A binder for the phosphocarrier protein HPr from Halanaerobiaceae faced a mixed chemical problem. The site combined exposed hydrophobic side chains with serine hydroxyls, backbone polar groups and a charged arginine, and any polar group that lost its water on binding would need a new partner.

Target sequence: MKHLQQQVVEIRNKTGIHARSASTLVQKANSFYSEISLVYEGKEADAKSILAVMSLGIDYGREVVVKAEGEDEEFAIKTLTEFINDLEDGE

Starting minibinder, 69 residues: NRRLNLKEKKDKIKAELAALIAEAIDFIDESYDDAVDEGSEQDFANNMDMLAKDLPKKAAKIIKRVLAQ

Here is the predicted structure of the unmutated complex.
Amino acid sequence: MKHLQQQVVEIRNKTGIHARSASTLVQKANSFYSEISLVYEGKEADAKSILAVMSLGIDYGREVVVKAEGEDEEFAIKTLTEFINDLEDGE
Amino acid sequence: NRRLNLKEKKDKIKAELAALIAEAIDFIDESYDDAVDEGSEQDFANNMDMLAKDLPKKAAKIIKRVLAQ
């Protein structure tokens, strides 16, 4: 049976995810062996691609699903969801 | 899955590359604005290094995928 972890995270910071937070998210995603994707409003993007993440246009007050599949999937989910939850305005 | 003729392949490659470049331009602009706000020329350079690695990969994937249709 395939092991797939995912978690829904609400975007609570006013700026959402764009250049600064997107680049940091992508850097963190690239530190994991797992395949990682973000699902936002019906679109799915490779979390290890800065252009794919930017193209989602993740915005305040909406939800994103973080998905990971691989040997370190649980740590990947935890790290990325904590990063998104900890975003402050201006990030 | 419908086969594309040559004109359709050309048009689709152009459209998808244009969209990719528009996204890259947005990232460049936002990176510049962030770098100015933070006073960090290094943050801009790091973002441009990330872009330089990602953009060729995605452009190549677009061309290969469309040509295979």
């Amino acid at each position: 049976m395939k092991h797939l972890q995912q978690q829904v995270v609400e975007i609570r910071n006013k700026t959402g995810i764009h250049a600064r937070s997107a680049s940091t998210l992508v850097q963190k995603a690239n530190s994991f062996y797992s395949e990682i994707s973000l699902v936002y409003e019906g679109k799915e993007a490779d979390a290890k691609s800065i252009l794919a993440v930017m193209s989602l246009g993740i915005d305040y007050g909406r939800e994103v699903v973080v998905k990971a599949e691989g040997e370190d999937e649980e740590f990947a989910i935890k790290t990325l969801t904590e990063f998104i939850n900890d975003l402050e305005d201006g990030e | 899955n419908r086969r594309l003729n040559l004109k359709e392949k050309k048009d689709k490659i152009k459209a998808e590359l244009a969209a990719l470049i528009a996204e890259a331009i947005d990232f460049i602009d936002e990176s510049y604005d962030d770098a100015v706000d933070e006073g960090s020329e290094q943050d801009f350079a790091n973002n441009m290094d990330m872009l330089a690695k990602d953009l060729p990969k995605k452009a190549a994937k677009i061309i290969k995928r469309v040509l295979a249709q």

Two binder helices covered the site. On the first, L20 and F27 met hydrophobic surface, E23 and E30 bonded to target backbone, and D34 and E38 paired with target R20. The second contributed N47, M50, L51, D54 and L55. Each trial made replacements in the template, meaning the best design up to that point. All structures were computed, so every effect on binding is a prediction rather than a measurement.

## Trial 1: F27L

For the F27L variant, binding probably deteriorated greatly. Binder F27, on the first helix, had rested against target A19, S23, I50 and M54, and with leucine there the binder could not be placed reliably. Leucine is also hydrophobic, so the size or flat shape of the ring probably mattered.

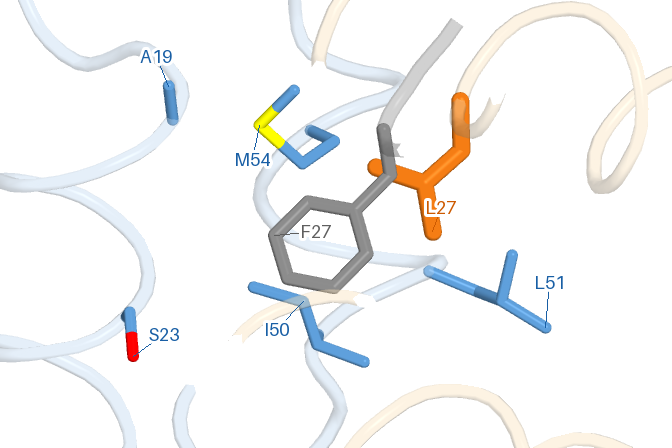
F27L beside target A19, S23, I50 and M54, with the old side chain in gray, the new one in orange and target residues in blue. Here and below, any dashes link polar atoms that lie close in one sampled model; the text follows the consensus of the predictions, so the two can differ.

## Trial 2: L51F+D54F

L51F+D54F was predicted to bind far more weakly than the template. On the second helix, binder L51 had touched the target's own L51, while binder D54 had hydrogen-bonded to target S49 and the backbone of I50 and L51. No dependable complex emerged. Phenylalanine cannot make those bonds, although crowding at binder position 51 may also have contributed.

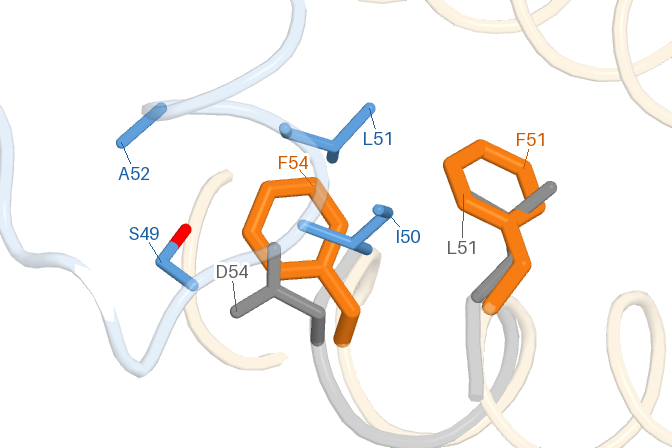
L51F+D54F laid onto the template's pose, beside target S49, I50, L51 and A52.

## Trial 3: D34T

D34T amounted to a large predicted setback. Binder D34, on the first helix, had formed a salt bridge with target R20 and a hydrogen bond to its backbone. Threonine is neutral and branches close to the main chain, so it probably supplied neither the charge nor the reach, and the binder's position became uncertain.

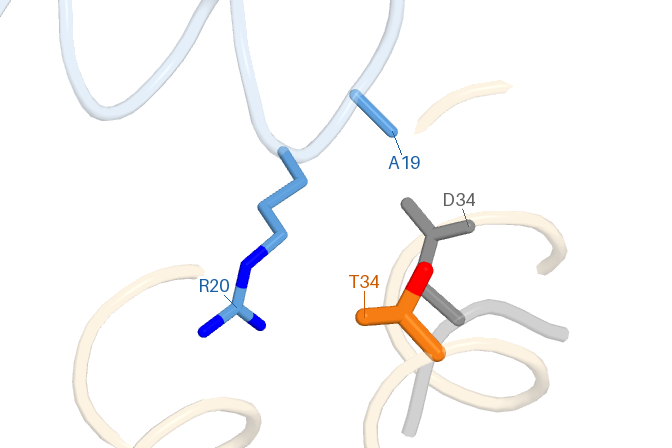
D34T beside target A19 and R20.

## Trial 4: D34N+D54E

D34N+D54E gave a large loss of predicted affinity. Asparagine removed the charge facing target R20, while glutamate lengthened the side chain that had bonded around target S49. Although both replacements were conservative, the model found no convincing arrangement. Exact charge or reach seemed important, but the two effects could not be separated.

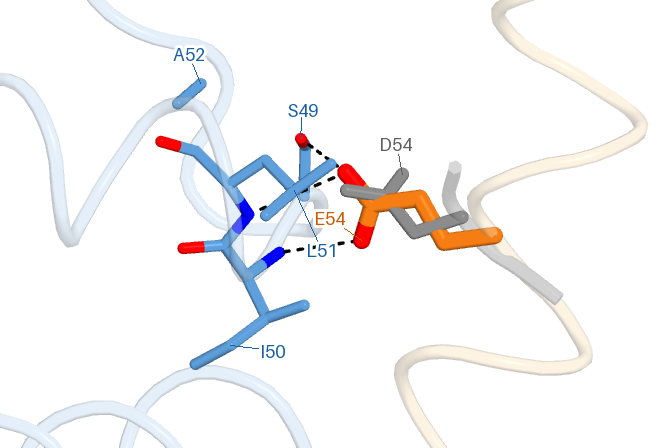
D54E beside target S49, I50, L51 and A52.

## Trial 5: F27Q+E30K

With F27Q+E30K, binding probably fell sharply. Glutamine put a polar amide where the ring had covered target I50 and M54, and lysine removed the carboxylate that had bonded to the backbone of target A19. Either change could explain why no reliable complex was obtained.

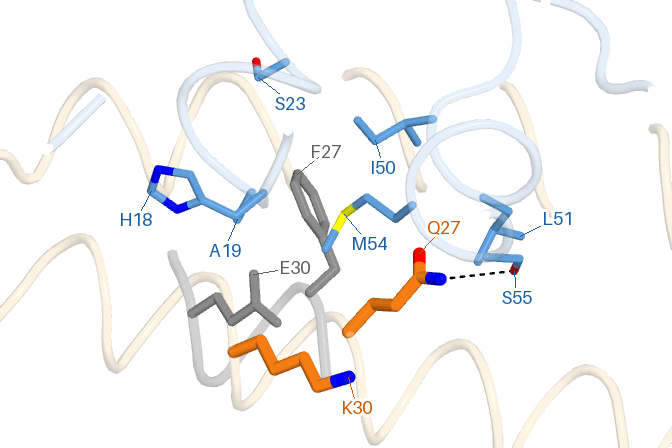
F27Q+E30K beside target H18, A19, S23, I50 and M54.

## Trial 6: M50N

M50N was computed to weaken binding greatly relative to the template. Binder M50, on the second helix, had lain across target S23, V26, Q27 and I50. The shorter, polar asparagine probably could not cover this partly hydrophobic surface, and the variant had no well-defined placement.

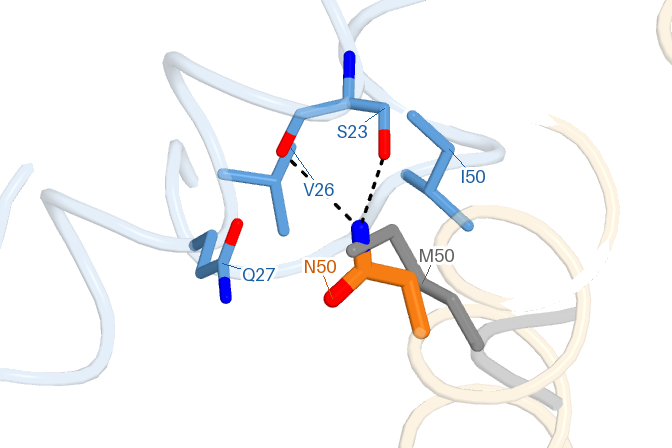
M50N beside target S23, V26, Q27 and I50.

## Trial 7: L20H

L20H was a predicted setback. Histidine on the first helix kept the contact with target L51, and binder A24 joined it, but binder D54 lost its hydrogen bond to the backbone of target I50. The more polar ring may have suited a leucine neighbor less well and shifted the fit.

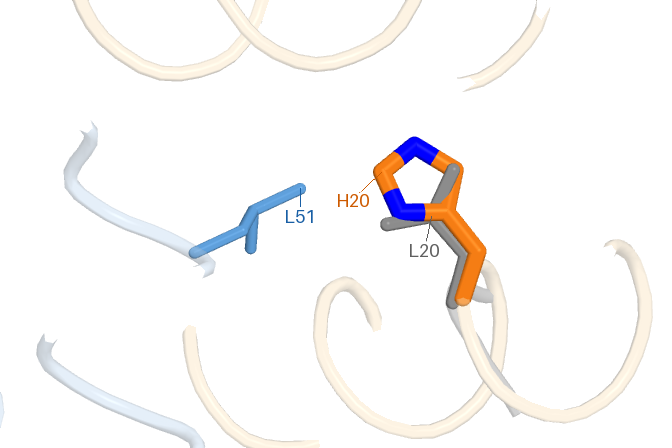
L20H beside target L51.

## Trial 8: E38L+D54Y

E38L+D54Y produced a steep drop in predicted affinity. Leucine gave up the salt bridge from the first helix to target R20, and tyrosine put a bulky ring where aspartate had bonded to target S49 and the adjoining backbone. The complex could not be modeled with confidence. Position 54 was again a suspect, though it had not been changed alone.

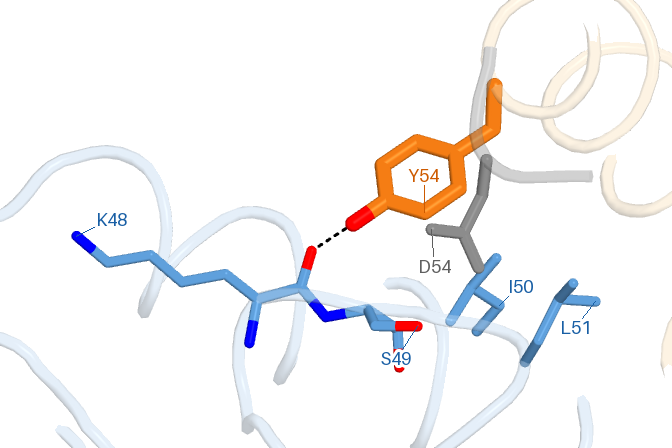
D54Y beside target K48, S49, I50 and L51.

## Trial 9: F27I+N47H

For F27I+N47H, binding probably became much worse. Isoleucine replaced the broad ring with a smaller, branched group, and histidine replaced a second-helix amide that had hydrogen-bonded to target S23. No trustworthy binding geometry remained. The result echoed F27L, although histidine may have added its own penalty.

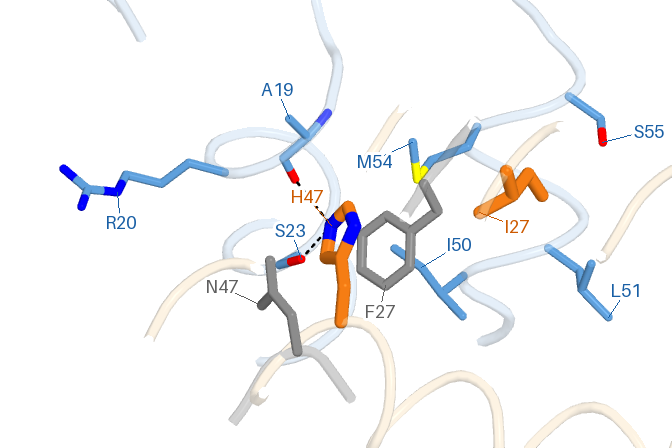
F27I+N47H beside target A19, R20, S23, I50 and M54.

## Trial 10: E23T

E23T was predicted to bind far better than the template. Binder E23, on the first helix, had touched target S55 and hydrogen-bonded to its backbone. Threonine gave up that bond but nestled against target L51, M54 and S55. A compact side chain with a methyl group probably suited this largely hydrophobic patch better than a carboxylate, which is costly to strip of water. This variant became the template.

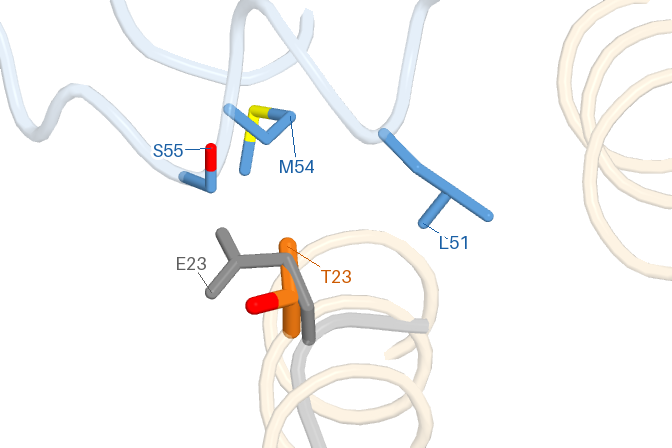
E23T beside target L51, M54 and S55.

## Trial 11: E30P+L51F

E30P+L51F was a severe setback in the predictions. Binder E30 had touched target H18 and bonded to the backbone of A19, while binder L51 had met target L51. Proline tends to disrupt helices, and phenylalanine demands more room than leucine. Either could account for the lack of a credible complex.

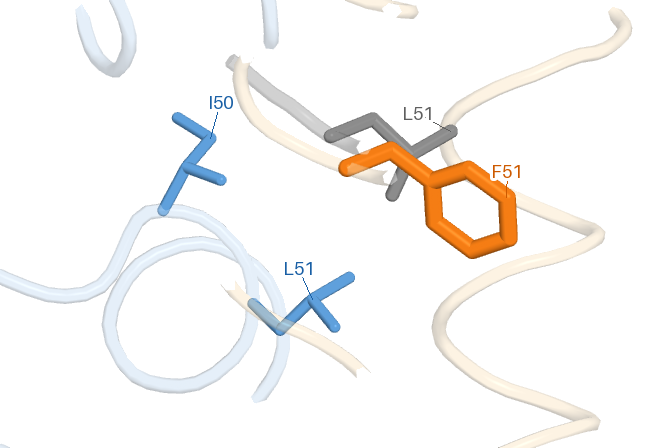
Binder L51F beside target I50 and L51.

## Trial 12: S31M+D54W

S31M+D54W brought a large loss of computed affinity. Binder S31, on the first helix, had only grazed target A19, whereas binder D54 had fitted closely against target S49, I50 and L51. The variant's position was unresolved. Tryptophan could not reproduce the carboxylate's hydrogen bonds, and methionine may have been too large for its place.

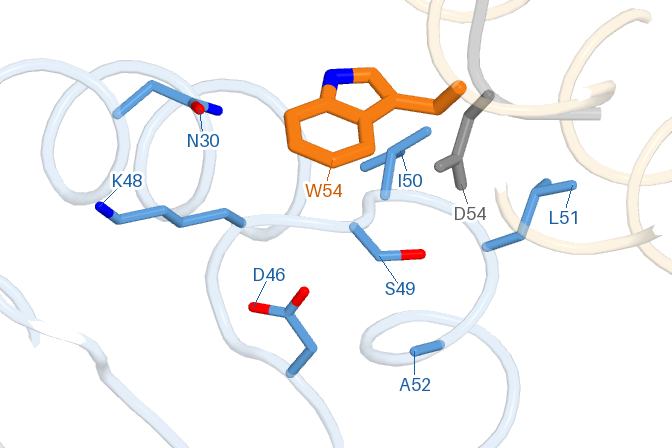
D54W beside target K48, S49, I50, L51 and their neighbors.

## Trial 13: E30Q+E38S

With E30Q+E38S, binding probably stayed about the same. Glutamine kept the hydrogen bond to the backbone of target A19 and added one to target H18, while serine lost most of the contact with target R20. Either neither charge was essential or a gain offset a loss. The template was retained.

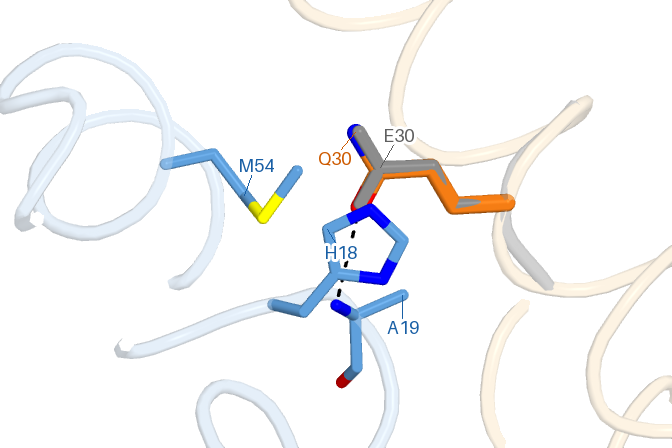
E30Q beside target H18, A19 and M54.

## Trial 14: D26R+D43E

D26R+D43E improved predicted binding relative to the template. Binder D26, on the first helix, had scarcely reached target M54, but the longer arginine lay against it and hydrogen-bonded to its backbone. On the second helix, E43 preserved the salt bridge that D43 had made with target R20. The new contacts offered a plausible explanation, but neither replacement was tested alone. Both joined T23 in the template.

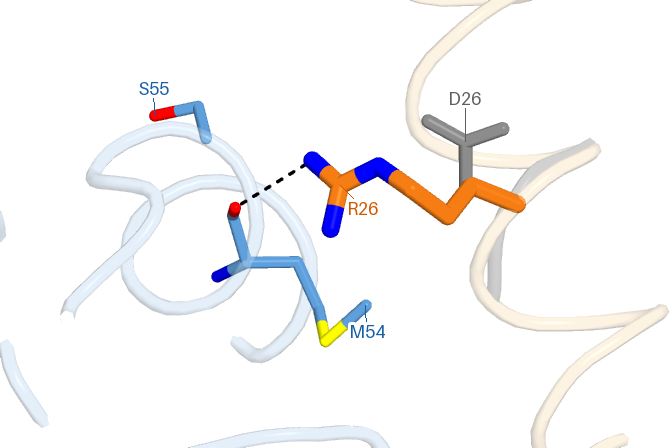
D26R beside target M54 and S55.

## Trial 15: R26Y+E30I

R26Y+E30I was a major predicted setback. Tyrosine still touched target M54 and isoleucine touched target A19, but the hydrogen bonds to the backbone of those residues disappeared. Binder T23 also lost contact with target S55. Nonpolar contact apparently did not compensate for leaving backbone groups without their partners.

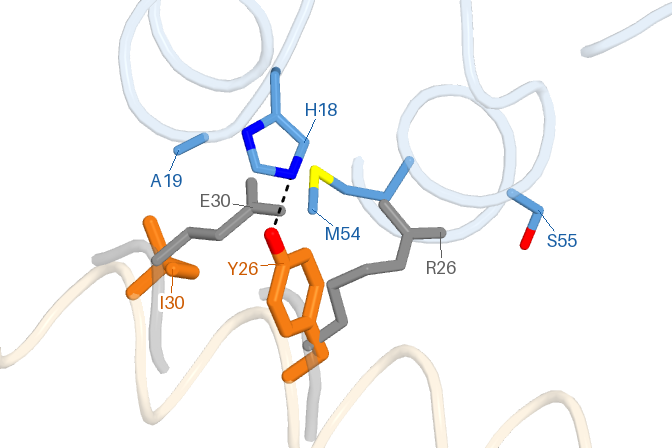
R26Y+E30I beside target H18, A19, M54 and S55.

## Trial 16: E38A+K58Q

E38A+K58Q yielded a gain in predicted affinity. On the second helix, glutamine kept lysine's contact with target L51 and added a hydrogen bond to target S49. Alanine surrendered the salt bridge to target R20, and binder D54 lost its packing against target L51 while keeping its hydrogen bonds. The new bond may have outweighed these losses, since binder D34 and E43 still engaged target R20, but the separate contributions were unknown. Both replacements entered the template.

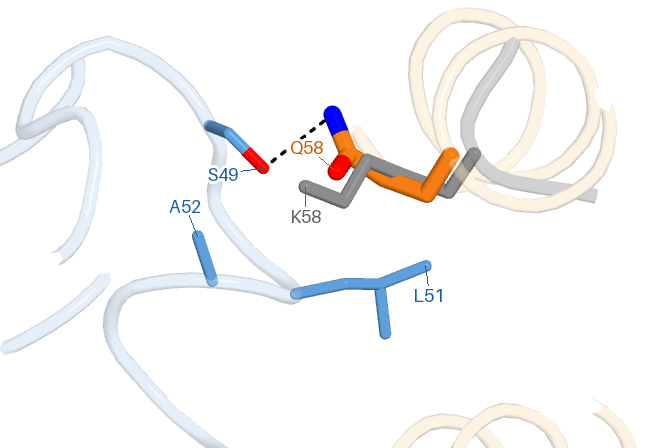
K58Q beside target S49, L51 and A52.

## Trial 17: D34N+L51K

For D34N+L51K, binding probably deteriorated greatly. Binder N34 still touched target R20 and bonded to it through its own backbone, but the bond to the arginine's backbone was gone. Binder K51 only brushed target I50 and L51. Binder A24 and D54 gained contact with target L51, while binder Q58 lost it and F27 parted from target S23. Both the missing bond and a charge beside hydrophobic surface were plausible causes, and the template stood.

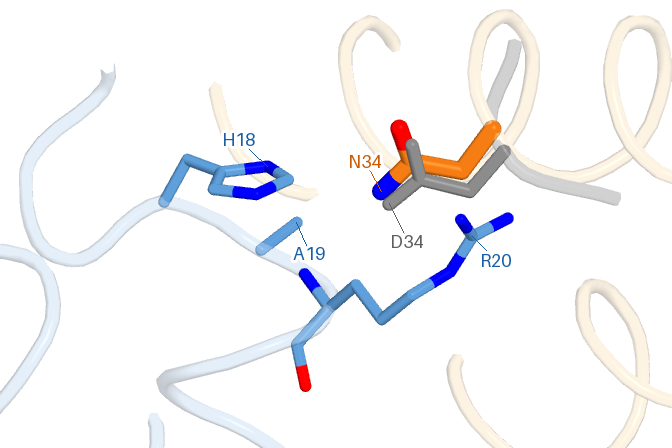
D34N beside target H18, A19 and R20.

## The resulting design and the target's preferences

The best design was that of trial 16. It carried E23T+D26R+E38A+D43E+K58Q, had a confidently modeled interface and was predicted to bind far better than the start.

Final sequence: NRRLNLKEKKDKIKAELAALIATAIRFIDESYDDAVDAGSEQEFANNMDMLAKDLPKQAAKIIKRVLAQ

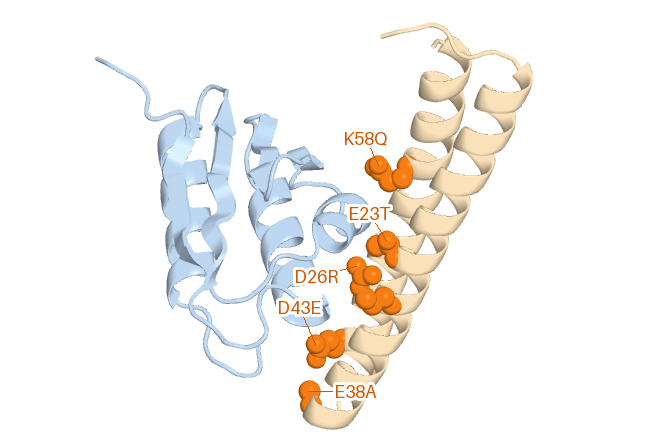
The final complex, with the target in pale blue, the binder in pale orange and side chains that differ from the start as orange spheres.

The predictions favored hydrophobic cover for target I50, L51 and M54. On the binder, this meant an aromatic ring at position 27, a long nonpolar side chain at 50, leucine at 20 and a compact threonine at 23. Binder L51 and L55 completed the patch, although the former was replaced only in pairs and the latter never.

Around that center, the favored designs gave partners to the target's polar groups. Binder D34 and D54 bonded to backbone at target R20 and at I50 and L51, respectively, and every variant that altered either aspartate ranked far lower. Glutamate or glutamine at binder position 30 served the backbone of target A19, and arginine at 26 served that of target M54. Binder N47 and Q58 offered amides to target S23 and S49, while an acid at 43 paired with target R20. The acid at binder position 38 appeared dispensable.

The predictions argued against shrinking binder F27 or placing polar side chains at 20 and 50. With the caution due to paired replacements, they also disfavored bulk or charge at binder position 51, anything longer than aspartate at 54, and trading hydrogen bonds to the target's backbone for nonpolar contact alone.